# Design review: a minibinder for Treponema NAD(+) diphosphatase

The starting design is a 91-residue minibinder that lays its first strand against NAD(+) diphosphatase from Treponema, with further contacts from its other strands, first helix and C-terminal tail. All structures and binding outcomes here are computed, not measured.

Target sequence, possibly one domain of the enzyme: MDYYIFRSKDLLVRKDSHALPDEKTWLALRESKSVCDIFSETPYAYTAALLQDGAVDENYELIPIRSYFAEHDETESARAARAKGMLAWRRTYNFCPSCASPLADDEKLSARNCTNCGAQFFPRIEPCVIVLVTKGDKLLLAKHRTRNQNIHTCIAGFIEIGESAEQAVVREVHEEVGIEIKDLRYVGSQGWPFPDQLMLGFRAEYESGDIRVQESELVEAKWFTRDALPPFPKQGSMGWRLITGVYG

Starting binder: MSRRMRIIGAIAVEQALRMARTPEMRARIEEHYEALRRRHPEHADLIRFYVGRDRFRRPLGALVALHRDARGRVVTLEVVEIPLDDFDIDV

Structure prediction before any mutation:
């Protein structure tokens, strides 16, 4: 049984090893009423909860879940991502969108049922694209105006209704940086629980145009060489995989 | 230029108050909620707090007064948007 205990975007782990809490620690947190929003999925062998405000046990610390992803393999990271995403979904999805009646957990499925009309709802998954655009040996990286302000990353955005992922890549690059691209290649995907994204990773080659940033979204966008990269996303993210070439 | 606002789901106002991280955020939600109840006294039990994100993925809330018609369908009577500066939307 794995215990995924969150405070905001941070995960409770041991200081010395960054291992998840053991059962003894879990039972102590429950006895002291230090956790809430407890949720278990038996087929997946985990329990998730929110850590209430207060001091953390001296042998434990809260780390950004991104740091956990950087330290663990894809399978372990996906388990933590599921726990976080399910907890976030259940915390925010309490009433039926059709009839406004309360929802209840399904007995078997990872779903919530309307207690009045019987409609069934599954965890939200938001499809997104993320693309590394290259111009020869240079990488197009951008700094967001309001998010991740201390790093540069790949161009990313939600897929809109009616689009293919490839169409979303072309549209996002055009809208945010004003250039044309070619030779799109899908390189992989990743669940990204902030709170419910599916990141579809692409590479593309520059075709034409001058960079014109969408100032409502970006502070800047520039071509960087690999020997002069700015601060960029941590290991374990699709942005890191694209920039370093692990998947492509 | 604007992409879209993303609605994540709906919660009770009491839960929204627990998710607010500061007294100022809680007071703002409660002030708007009480004003909305005064404008729609016959629908006070169908006020919901919708949780979402704006085009910059920042938390955005909306108090929504609803009406349930004779067929059990809901219609929106009024929406009050509340920027959520200190709100724990992710977990």
């Amino acid at each position: 049984m794995d215990y995924y205990i969150f405070r905001s975007k941070d995960l409770l782990v041991r200081k010395d090893s960054h291992a998840l809490p053991d059962e003894k620690t879990w039972l102590a947190l429950r006895e002291s009423k230090s956790v809430c929003d407890i949720f278990s999925e038996t087929p997946y062998a985990y329990t998730a909860a929110l850590l209430q405000d207060g001091a953390v046990d001296e042998n434990y610390e809260l780390i950004p879940i991104r740091s956990y992803f950087a330290e663990h393999d894809e399978t372990e990271s996906a388990r933590a991502a599921r726990a976080k995403g399910m907890l976030a979904w259940r915390r925010t999805y309490n009433f039926c969108p059709s009839c406004a009646s309360p929802l209840a957990d399904d007995e078997k499925l990872s779903a919530r049922n309307c207690t009045n009309c019987g409609a069934q709802f599954f965890p939200r998954i938001e499809p997104c694209v993320i693309v590394l655009v290259t111009k020869g040996d240079k990488l197009l990286l951008a700094k967001h105006r309001t998010r991740n302000q201390n790093i540069h990353t790949c161009i990313a955005g939600f897929i809109e209704i009616g689009e293919s992922a490839e169409q979303a890549v072309v549209r996002e690059v055009h809208e945010e940086v004003g250039i044309e691209i070619k030779d799109l290649r899908y390189v992989g995907s990743q669940g990204w629980p902030f709170p419910d994204q599916l990141m579809l990773g692409f590479r593309a080659e520059y075709e034409s145009g001058d960079i014109r940033v969408q100032e409502s979204e970006l502070v800047e966008a520039k071509w960087f060489t690999r020997d002069a990269l700015p601060p960029f996303p941590k290991q374990g993210s699709m942005g890191w995989r694209l920039i370093t070439g692990v998947y492509g | 230029m604007s992409r879209r606002m993303r609605i994540i789901g709906a919660i009770a106002v009491e839960q929204a108050l627990r998710m607010a991280r500061t007294p100022e955020m809680r007071a703002r939600i409660e002030e708007h909620y009480e004003a909305l109840r005064r404008r729609h006294p016959e629908h006070a039990d169908l006020i919901r707090f919708y949780v979402g994100r704006d085009r910059f993925r920042r938390p955005l809330g909306a108090l929504v007064a609803l009406h349930r018609d004779a067929r059990g369908r809901v219609v929106t009577l009024e929406v009050v948007e509340i920027p959520l500066d200190d709100f724990d939307i992710d977990v």

Binder A10 makes backbone hydrogen bonds with target T92, N94 and F95, while binder I8 and I11 rest against target T92. Binder R6 forms a salt bridge with target E126, and binder D88 with target R91.

## R28->E + F56->R

Binder R28, in the second helix, has no lasting target contact, while loop residue F56 grazes target T146, S216 and E217. The pair is predicted to be harmless but no improvement, so the starting design remains the incumbent, the best so far. Neither new residue engages the target, suggesting little is at stake in this pose.

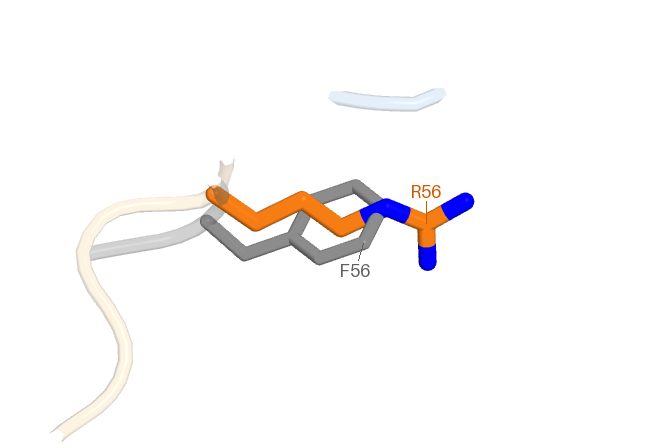
F56->R, with the old binder overlaid on the new pose, the old side chain gray and the new orange; target residues, otherwise blue, are too distant to appear. Dashes in these pictures mark polar contacts in a single prediction; the text follows the consensus of the predictions, so the two can differ.

## R4->K + D90->N

Binder R4 sits in a loop without steady contacts, and tail residue D90 leans on target K9. The mutant ties with the incumbent in silico and is set aside. Binder N90 adds hydrogen bonding to target K84 and packing on F194, perhaps offset by binder A10 losing its bond to target F95.

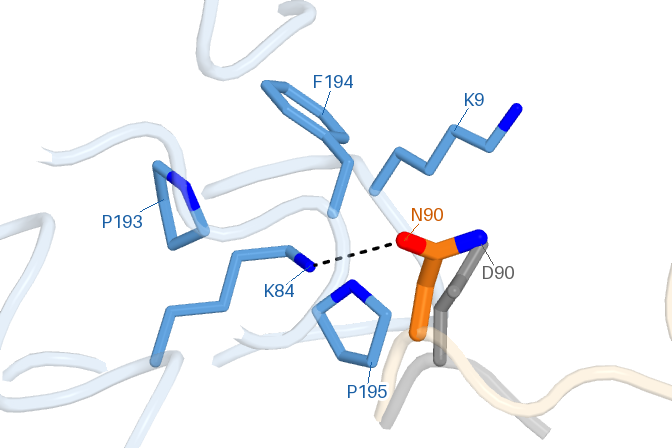
D90->N with target K9, K84 and F194.

## A12->L + Q15->T

Binder A12, just past the first strand, touches target F95, and Q15 in the binder's first helix bonds to the backbone of target R91. These mutations are expected neither to help nor to hurt, and are dropped. Leucine keeps the phenylalanine contact while threonine disengages, so the glutamine's bond appears dispensable.

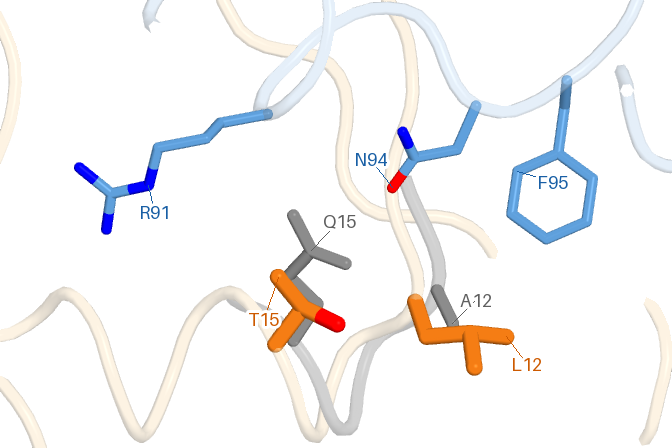
A12->L + Q15->T with target R91, N94 and F95.

## L46->M

Binder loop residue L46 makes no persistent target contact. Methionine is predicted to be neutral, leaving the incumbent unchanged. It only brushes target A100, probably too lightly to matter.

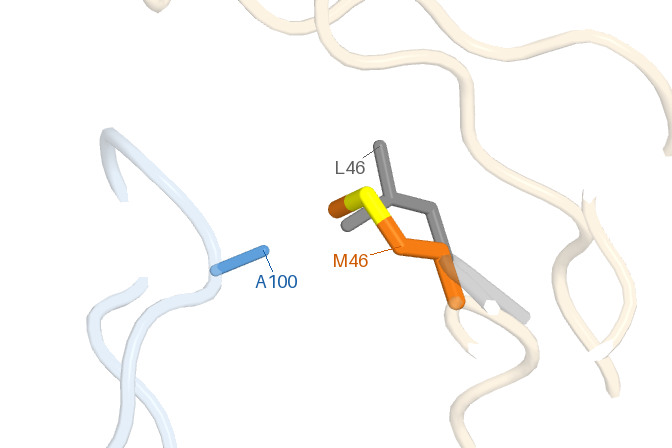
L46->M beside target A100.

## R3->E

This mutation reverses a charge in the binder's N-terminal loop, where R3 has no steady partner. The mutant is an equivalent predicted binder and is not kept. Glutamate finds no partner either, which likely explains the indifference.

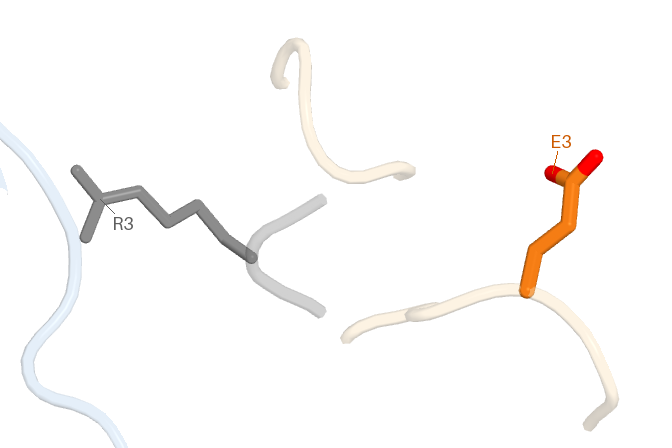
R3->E, with the old binder overlaid on the new pose and no target residue in range.

## V74->A

V74, on the binder's fourth strand, rests against target C99. The mutant outperforms the incumbent in silico and replaces it. Alanine keeps that contact and adds a backbone hydrogen bond with target S98. The smaller side chain plausibly lets the two backbones approach.

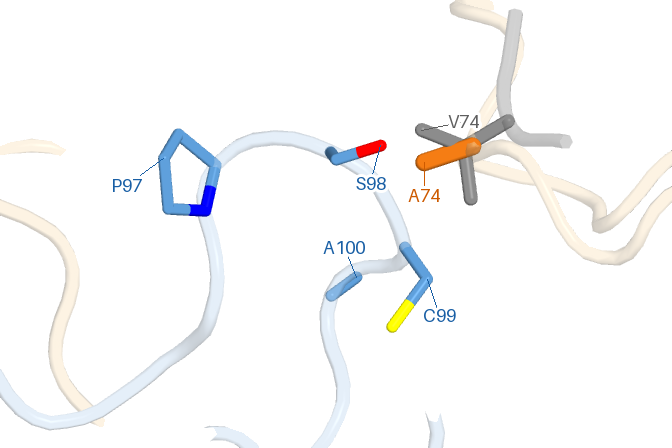
V74->A with target P97, S98, C99 and A100.

## R57->V + R68->W

Both arginines lie on the binder's third strand: R57 near the like charge of target R147, and R68 bonded to target S101 and the backbone of C99. Together the mutations are expected to hurt, and neither is retained. Valine has no steady contact, while tryptophan keeps the backbone bond but loses target S101. Lost polar contact may outweigh any relief from repulsion, though the two effects cannot be separated.

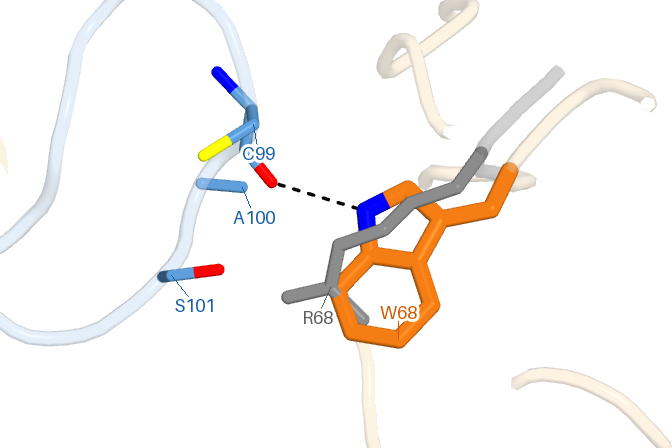
R68->W with target C99, A100 and S101.

## V91->F

The binder's last residue, V91, packs against target F6, L50, L87 and R91, and its backbone bonds to target K84. The mutant is a better predicted binder, so V91->F joins V74->A. Phenylalanine gives up those contacts and merely skims target F194 and P195, which does not explain the gain. The benefit may be indirect: binder I8 now reaches target P195, binder R21 bonds to target S8, and binder R53 meets target F158.

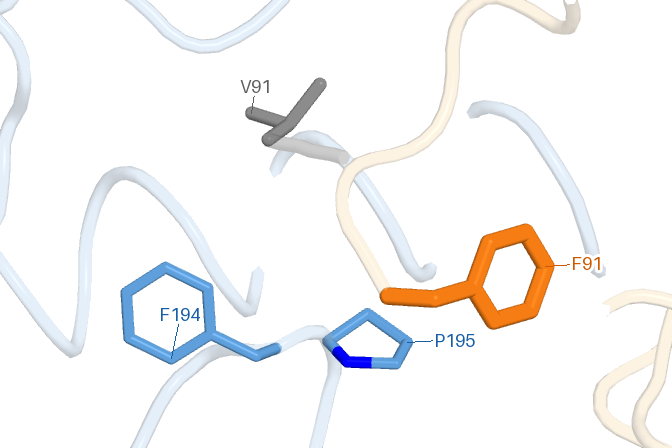
V91->F near target F194 and P195, with the old binder overlaid on the new pose.

## I7->P + Y33->A

Binder I7, in the first strand, bonds through its backbone to target R124; Y33, in the binder's second helix, has no steady target contact. The pair is predicted to be helpful, and both enter the incumbent. Proline preserves the bond, and alanine stays off the interface. Binder I8 shifts from target P195 to T92 and R124, and binder V51 also meets target T92. Proline may stiffen the strand favorably, but neither mutation is tested alone.

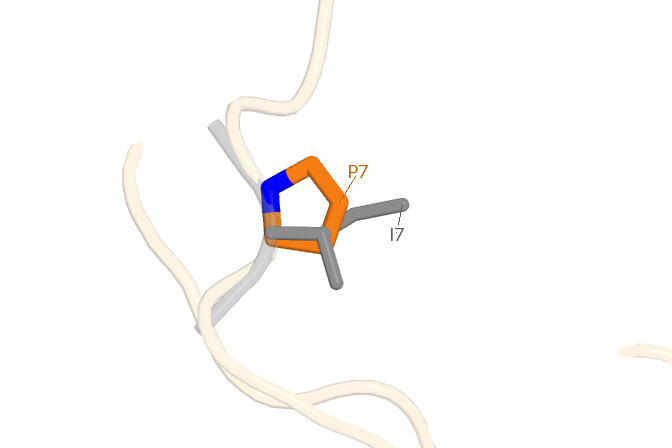
I7->P, with no target residue close enough to draw.

## I8->E + I11->M

On the binder's first strand, I8 contacts target T92 and R124, and I11 contacts target T92 and N94. The mutant underperforms badly in silico and is discarded. Glutamate forms a salt bridge with target R124 but leaves T92 and sits near negatively charged D196. Methionine holds only target T92, and binder P7 loses its backbone bond. Repulsion and looser strand packing are plausible causes, with the blame undivided.

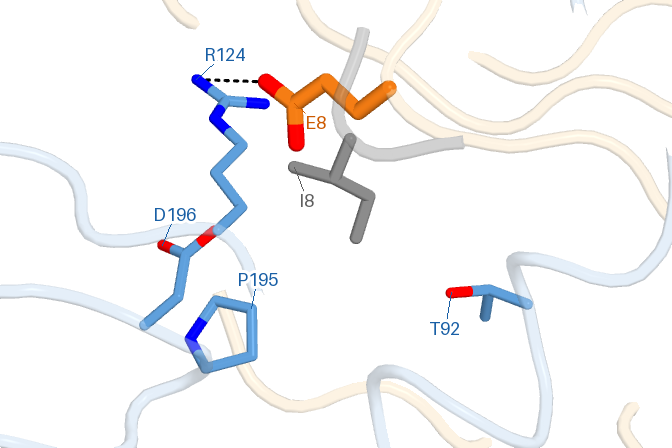
I8->E among target T92, R124, P195 and D196.

## A12->G + D90->L

Binder A12 touches target F95, while binder D90 now lies against target K9, K84 and F194, forming a salt bridge with K84. The combination is predicted to be very harmful, so the incumbent stands. Glycine scarcely reaches target F95, leucine moves to target A88, T92 and P195, and binder I8 loses its packing. The missing salt bridge, a more flexible loop, or both could be responsible.

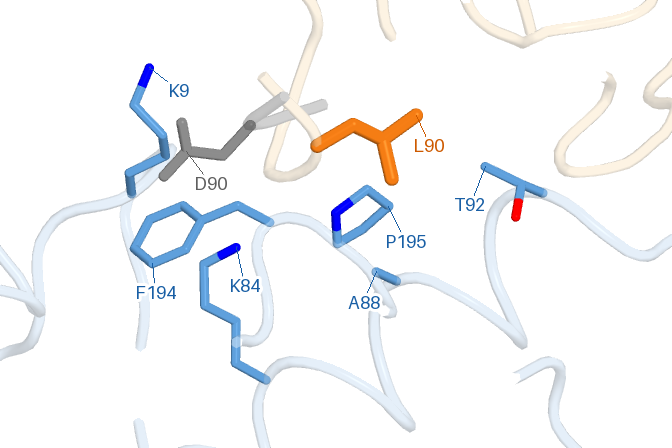
D90->L with target K9, K84, A88, T92, F194 and P195.

## Q15->N

In the incumbent, binder Q15 only grazes target R91 and N94. Shortening it is predicted to be harmless, without a gain to carry forward. Asparagine bonds to target N94, but losses elsewhere, including the salt bridge from binder R6 to target E126, may cancel the benefit.

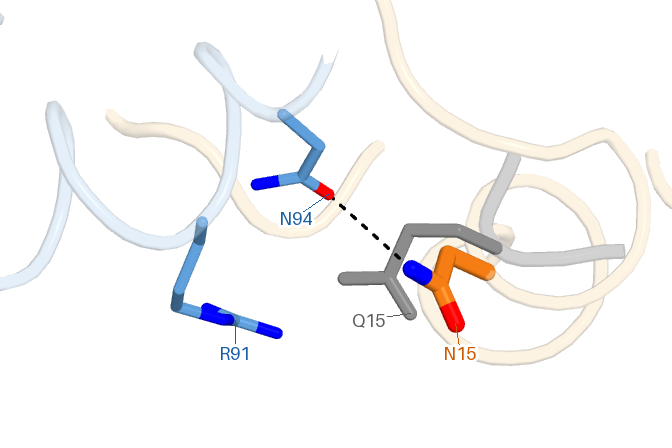
Q15->N with target R91 and N94.

## R57->F

Binder R57, still near target R147, now forms salt bridges with target E176 and E217, bonds to the backbone of A156 and lies against F158. Phenylalanine makes a poorer predicted binder and is rejected. The ring packs among target C128, G157, F158 and Q197, which apparently cannot replace the polar interactions of arginine.

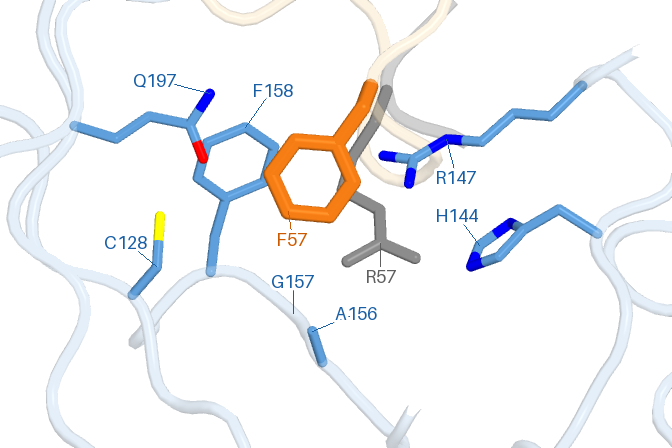
R57->F with target C128, R147, A156, G157, F158 and Q197.

## I8->M

Binder I8, against target T92 and R124, is here changed alone. Methionine is expected to hurt, so isoleucine stays. The new side chain keeps target T92 but exchanges R124 for P195. Hydrophobicity alone seems insufficient: a compact, beta-branched shape may suit this strand better.

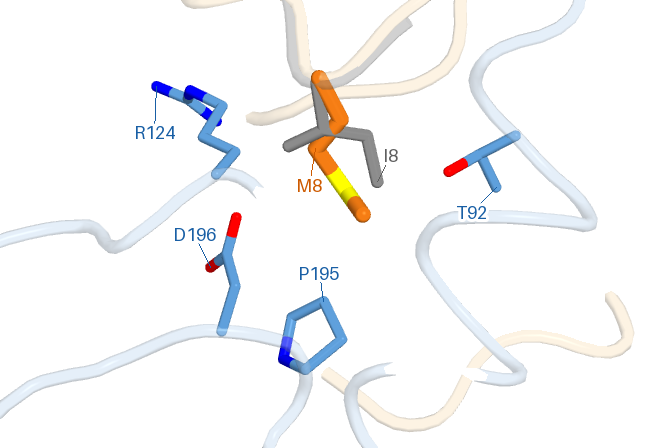
I8->M among target T92, R124, P195 and D196.

## I11->L + F91->P

Binder I11 rests on target T92 and N94, while binder F91 lightly touches target R147, F194 and P195. This mutant is a far poorer predicted binder and is not adopted. Leucine loses target N94. Proline gains backbone bonds with target S8 and K9 and packs against K84, L87 and A88, yet binder I8 loses target T92 and R124. Either mutation may unsettle the first strand by more than the tail's new contacts repay.

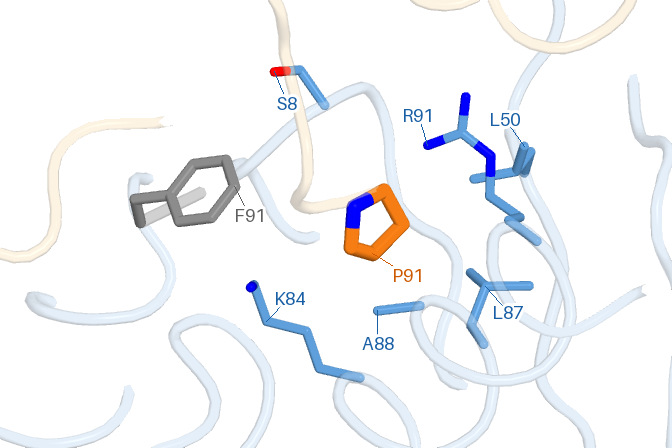
F91->P with target S8, K84, L87 and A88, the old binder overlaid on the new pose.

## The final design and what the target wants

The best design carries I7->P + Y33->A + V74->A + V91->F. It is a far better predicted binder than the start, with a confidently modelled interface.

Final binder: MSRRMRPIGAIAVEQALRMARTPEMRARIEEHAEALRRRHPEHADLIRFYVGRDRFRRPLGALVALHRDARGRAVTLEVVEIPLDDFDIDF

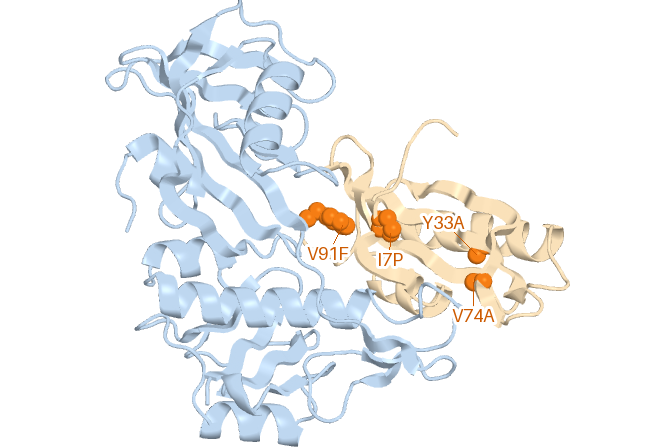
The final complex, with the target pale blue, the binder pale orange and the mutated side chains as orange spheres.

The predictions favor a well-seated first strand, with binder A10 bonded to the backbone of target T92, N94 and F95, and isoleucines at binder positions 8 and 11. They also favor arginine at binder position 57, facing target E176 and E217, and a small residue at binder position 74, beside target S98 and C99. Phenylalanine is preferred at the binder's C-terminus, for unclear reasons.

Support for binder P7, I11, A33, R68 and D90 comes only from paired mutations. Binder position 90 appears to suit a polar partner for target K84, while positions 3, 4, 15, 28 and 46 tolerate the substitutions tried.

The predictions argue against replacing binder R57 with a hydrophobic residue, or binder I8 with a flexible or acidic one. Glycine at binder position 12 and leucine at 90 are jointly suspect. All the largest predicted losses pull binder I8 off target T92, so new contacts elsewhere deserve caution when they come at that strand's expense.